The target is a transposase from Bacteroidota, possibly a single domain of it.

Target sequence: MSKRALKTYISKLPKKALEEQILELYEKFPAVKTYYDFAFNPKEDKLIQDAKAKIANEYFPLKRKRPKARRSVAQKFLKHFIKLGVDPHLVADVMCYNLEIALTFSMDKNVPDSFFRSMLNSFNELIQYTSVQGILPEFKERILKIYTDTQKQRWLFDDEFSKGLDIIDLD

Starting nanobody, numbered sequentially along the chain: DVQLQASGGGSVQAGGSLRLSCVASQNIASMRLFGWYRQVPGSQRERVALIFRDIARYAGSVEGRFTISRDNAKNSIYLQMNNLKPEDSAVYYCRAKSRDSYWGQGTQVTVSS

The two are predicted to dock like this:
């Protein structure tokens, strides 16, 4: 609907007008600037390294004595990377990293039930994303290791975690 | 139970380099979190470097000068310390974490001006 109307509008513009419009969007909107800057000079390794470091700092901080363990930090990075079109293998790697560091954090700490619910959602998102992107076989062993670790720690919602494994086996 | 043996400390002049080693008694390939910490007498132990899987992070006072690494084949964790300063003098402890944290016995680093 709005996309169809936009297509009709731009199909009538001369090339010069299209160029000017794209450049105006680039100057006005940080999201557009980020998109084009990434498309022409992709620094995916740096983006991934920075994201992983900031995720890790939530659970195992260097300066502060108490971890904040804000699960939204990883969620925001992952949403951003998907919008940017980052290589799906790198996105899936960050999804696994987030679950793995959460597992390491919870080994010796009491966490609220909402922690386990959030990590279940992240686990389901990992399986769904890797399946949709056609890269699930490459992450199957790592996902199974994550699942096994949740069972060793007796995480809540174990029935729902195991349903995710049924999807992996059905591929 | 994991036993950690720390070594490689010693005395060095400012600007010099040292490489600390920490050898584990068991296979560390399945462990994910490793670190180096340091302590000066009368002070709290401070975090120097942490590595989780493939990502290392450093205290600001050592960033750019120190490098943490691990060698799973040698069951070892390393800290390469370059451009050492007198304020880097401390006992350095390695750490490996699974369910529990395991600590090395410490190795003394002394940097003279």

All structures and binding changes described here are computed predictions, not measurements.

The first variant, D54L, replaces a CDR2 aspartate that forms a salt bridge with target K52 and lies near target D93. It is predicted to bind far worse than the starting design. The model cannot place it reliably, and losing the charge pair probably outweighs any relief of repulsion from D93.

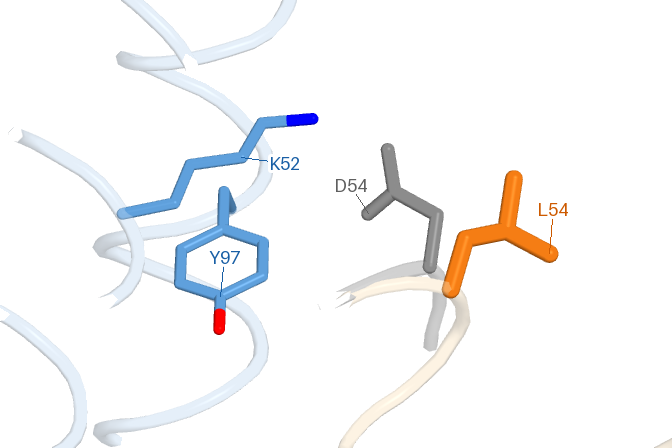
D54L overlaid on the earlier pose near target K52 and Y97, with the old side chain gray, the new one orange and target residues blue. Only one of the repeated predictions is pictured each time, with dashes for its possible hydrogen bonds; the text counts only contacts that most of the models share.

F52K changes a CDR2 phenylalanine that rests against target Y97, E100, I101 and T104. The mutation is expected to weaken the complex greatly. No dependable pose emerges, which suggests that a flexible, charged chain cannot replace the ring, even with E100 nearby.

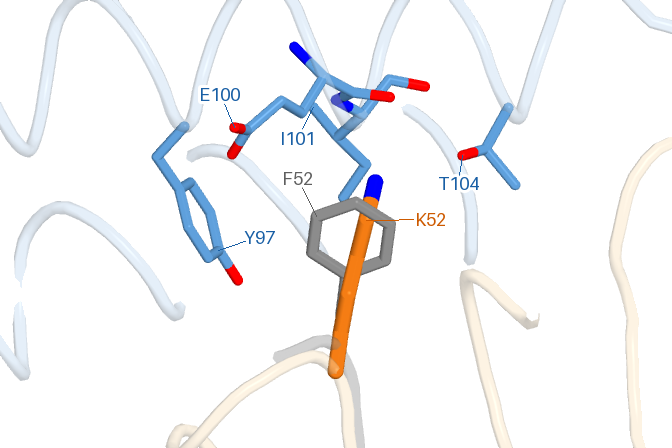
F52K overlaid on the earlier pose, with target Y97, E100, I101 and T104.

Y58F removes the hydroxyl from a CDR2 tyrosine that only grazes target L62. The resulting binder is predicted to grip less firmly than the best design so far. Phenylalanine keeps the same faint contact, so the interface does not explain the loss.

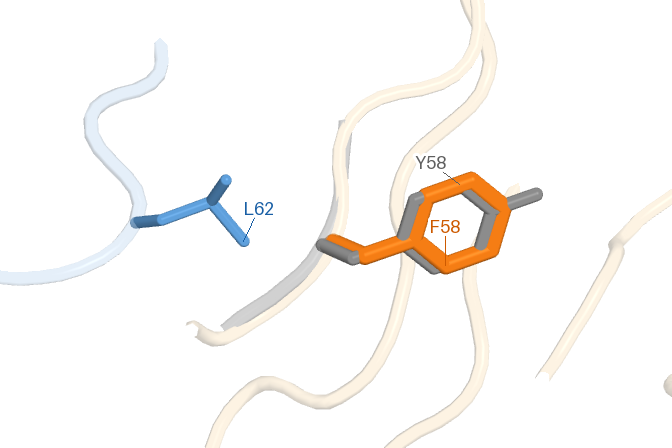
Y58F beside target L62.

R99S shortens a CDR3 arginine that brushes target M107 and D108. Predicted affinity falls sharply. The binding geometry becomes uncertain, a larger effect than such marginal contacts can account for.

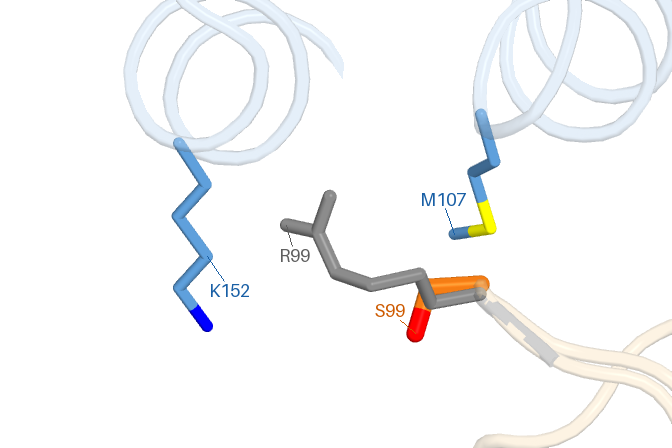
R99S overlaid on the earlier pose, with target M107 and K152.

L50R alters a CDR2 leucine nestled against target F60 and L62. This variant is modelled as binding much worse. It has no trustworthy placement, plausibly because a long, charged side chain disrupts a close hydrophobic fit.

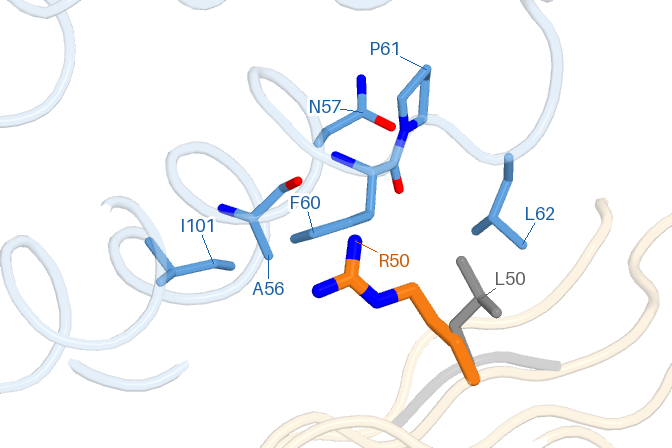
L50R overlaid on the earlier pose, with target residues including F60, P61 and L62.

Y58R returns to the tyrosine at the edge of target L62. A much weaker complex is expected, and the model settles on no arrangement for it. Since arginine fares worse than phenylalanine, both ring and hydroxyl may matter, perhaps in supporting the nanobody's own structure.

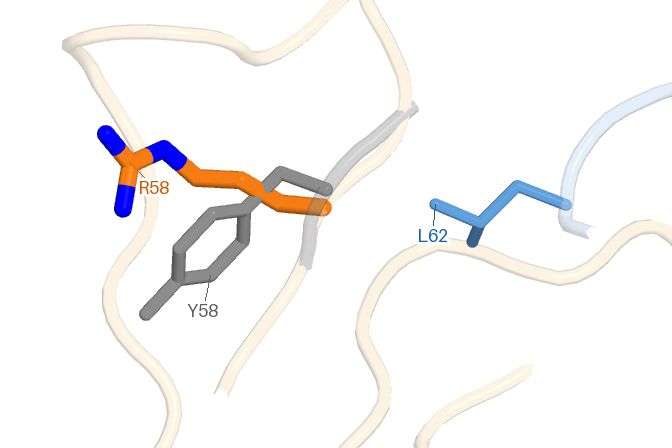
Y58R overlaid on the earlier pose, with target L62.

L50P puts proline in place of the leucine that meets target F60 and L62. The computed grip is far looser than that of the best design so far, and the pose is unreliable. Proline offers less reach and may distort the backbone; like arginine, it probably fails to reproduce leucine's fit.

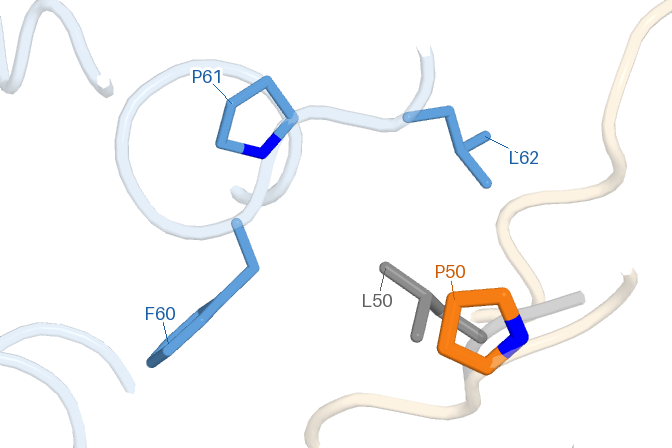
L50P overlaid on the earlier pose, with target F60, P61 and L62.

R32Y replaces a CDR1 arginine that lies against target E100 and forms a salt bridge with D149, close to the like-charged K145. The mutation appears to diminish predicted affinity severely. Its contacts cannot be assigned with confidence, but a neutral ring would forfeit the attraction to both acidic residues.

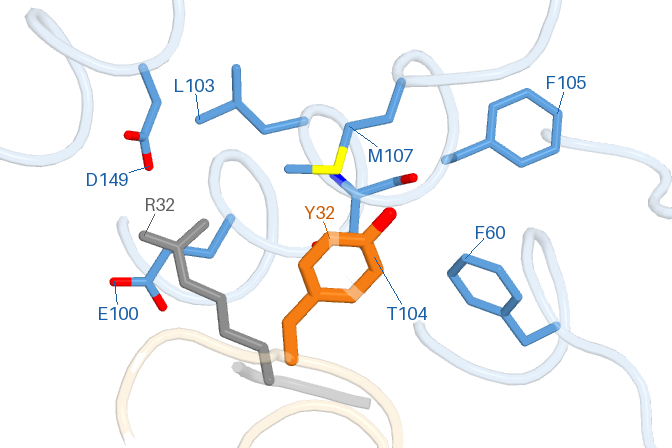
R32Y overlaid on the earlier pose, with target residues including E100, T104 and D149.

F52I substitutes a branched aliphatic side chain for the ring contacting target Y97, E100, I101 and T104. Binding is predicted to be far worse, again without a secure pose. Taken with the lysine variant, this suggests that the site needs a broad aromatic surface and that hydrophobicity alone is insufficient.

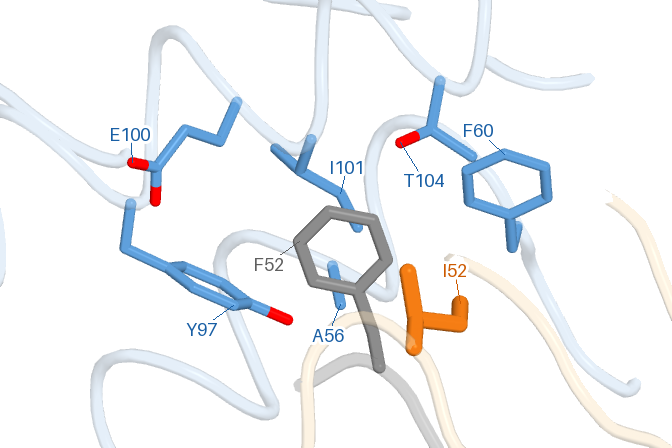
F52I with target residues including Y97, E100, I101 and T104.

R57N shortens a CDR2 arginine that runs along target A53, A56, N57 and L62, hydrogen bonding to N57 and the backbone of F60. The complex is expected to weaken greatly. No convincing pose remains; asparagine can form hydrogen bonds but is probably too short to span these partners.

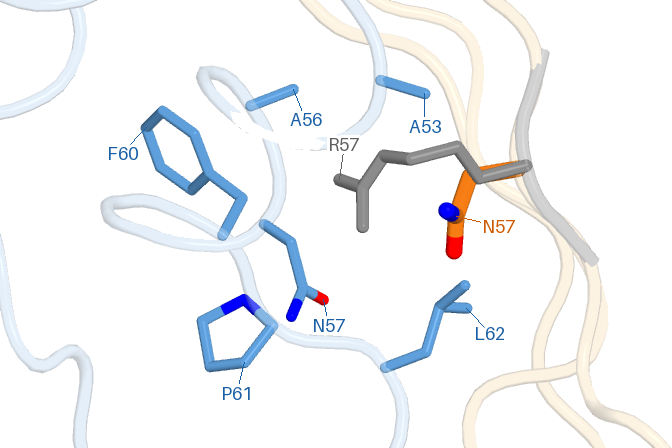
R57N overlaid on the earlier pose, with target A53, A56, N57, F60, P61 and L62.

S101D adds a negative charge in CDR3, where the serine makes no lasting contact with the target. The variant is predicted to grip more firmly and replaces the starting sequence as the best design so far. The aspartate also lacks a steady partner, but the nanobody's framework R47 gains contact with target P61, so the benefit may be indirect.

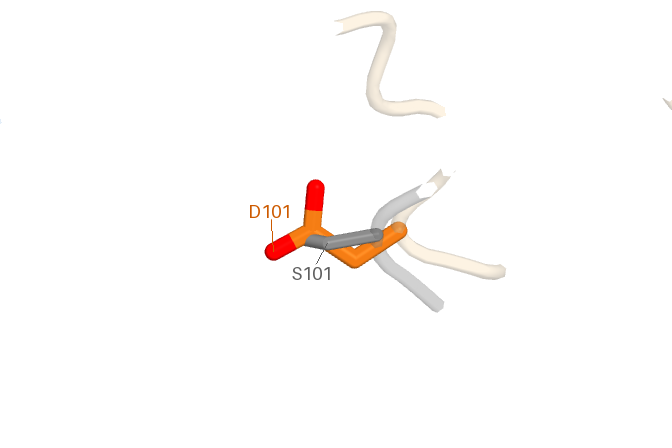
S101D, with no target residue close enough to be drawn.

A29S+R99D+D100G combines one CDR1 and two CDR3 mutations. In the best design so far, A29 and D100 have no persistent target contact, while R99 skims target M107 and K152. Together the mutations enhance predicted affinity, and all three are carried forward. The nanobody's S29 remains out of contact, D99 keeps the same light contacts, and G100 now grazes M107. Its K97 also comes to rest on M107, while R47 loses the added contact with P61. CDR3 may settle differently, but no single mutation can be credited. Arginine is evidently dispensable at position 99 in this setting, despite the earlier result with serine.

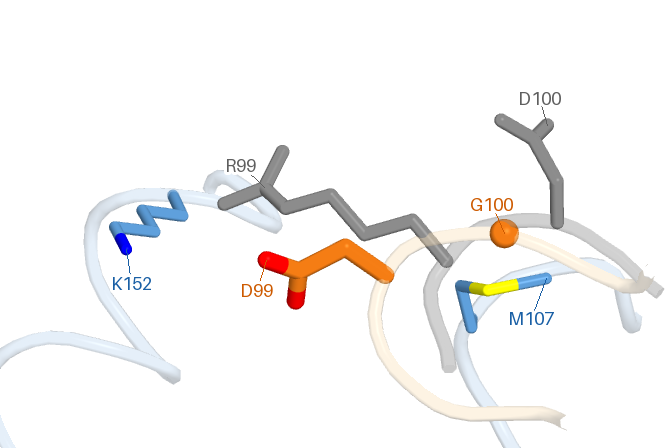
R99D and D100G with target M107 and K152.

S98G removes a CDR3 side chain that lightly touches target T104 and M107. This variant is modelled as binding better and becomes the best design so far. Glycine retains only the faint contact with M107, and the nanobody's R47 regains its contact with target P61. Added backbone freedom may let the loop sit more comfortably, although the contacts alone do not establish this.

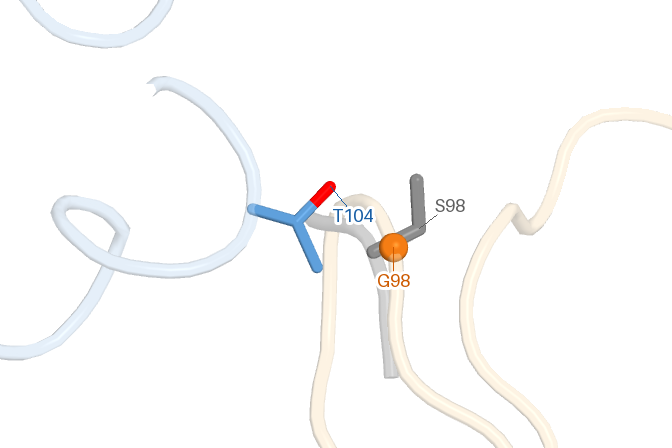
S98G beside target T104.

I55V trims a CDR2 isoleucine that lies against target Q49, K52, A53 and Y97. The strength of the complex is expected to stay about the same, and the mutation is not retained. Valine keeps only the contacts with K52 and A53, implying that the other two contribute little here.

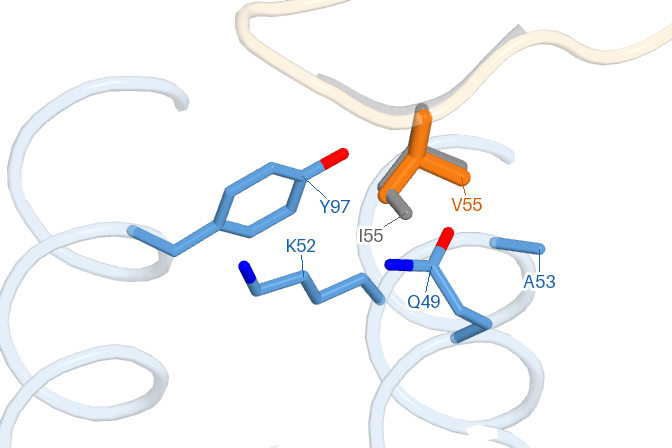
I55V with target Q49, K52, A53 and Y97.

M31S replaces a CDR1 methionine with no regular target contact. The predicted grip is about as firm as that of the best design so far, which stays unchanged. Serine likewise makes no steady contact, consistent with a position that contributes little to the interface.

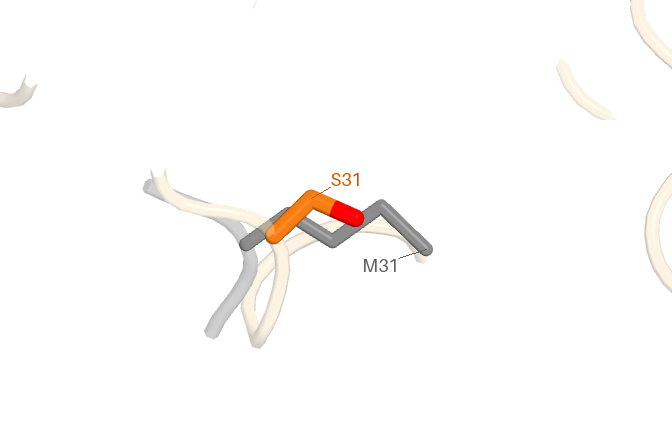
M31S, with no target residue close enough to be drawn.

The best design overall is A29S+S98G+R99D+D100G+S101D. It has a confidently modelled interface and is predicted to bind far better than the starting nanobody.

Final sequence: DVQLQASGGGSVQAGGSLRLSCVASQNISSMRLFGWYRQVPGSQRERVALIFRDIARYAGSVEGRFTISRDNAKNSIYLQMNNLKPEDSAVYYCRAKGDGDYWGQGTQVTVSS

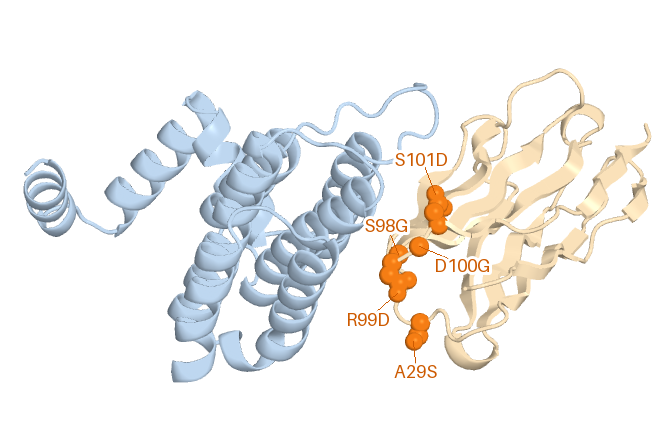
The final complex, with the target pale blue, the binder pale orange and the side chains that differ from the start shown as orange spheres.

Against this target, the predictions favor preserving a hydrophobic core bordered by charged contacts. The binder's position 52 calls for an aromatic ring against target Y97, E100, I101 and T104, and position 50 for leucine against target F60 and L62. Binder R32 and D54 supply complementary charges to target D149 and K52, respectively, while the long R57 side chain reaches target N57 and the F60 backbone. Tyrosine is preferred at binder position 58, and either isoleucine or valine serves at 55.

Other binder contacts persist but were not tested by mutation: L33 with target F60, R53 with E100, K97 with D108, and R47 with the backbone of P61, L62 and R64. The predictions argue against introducing charge at binder positions 50 and 52, proline at 50, or loss of the salt bridges and long side chains at the rim. The modelled gains come mainly from the periphery, where they favor a CDR3 with glycine at 98 and aspartate at 101, together with S29, D99 and G100 taken as a set.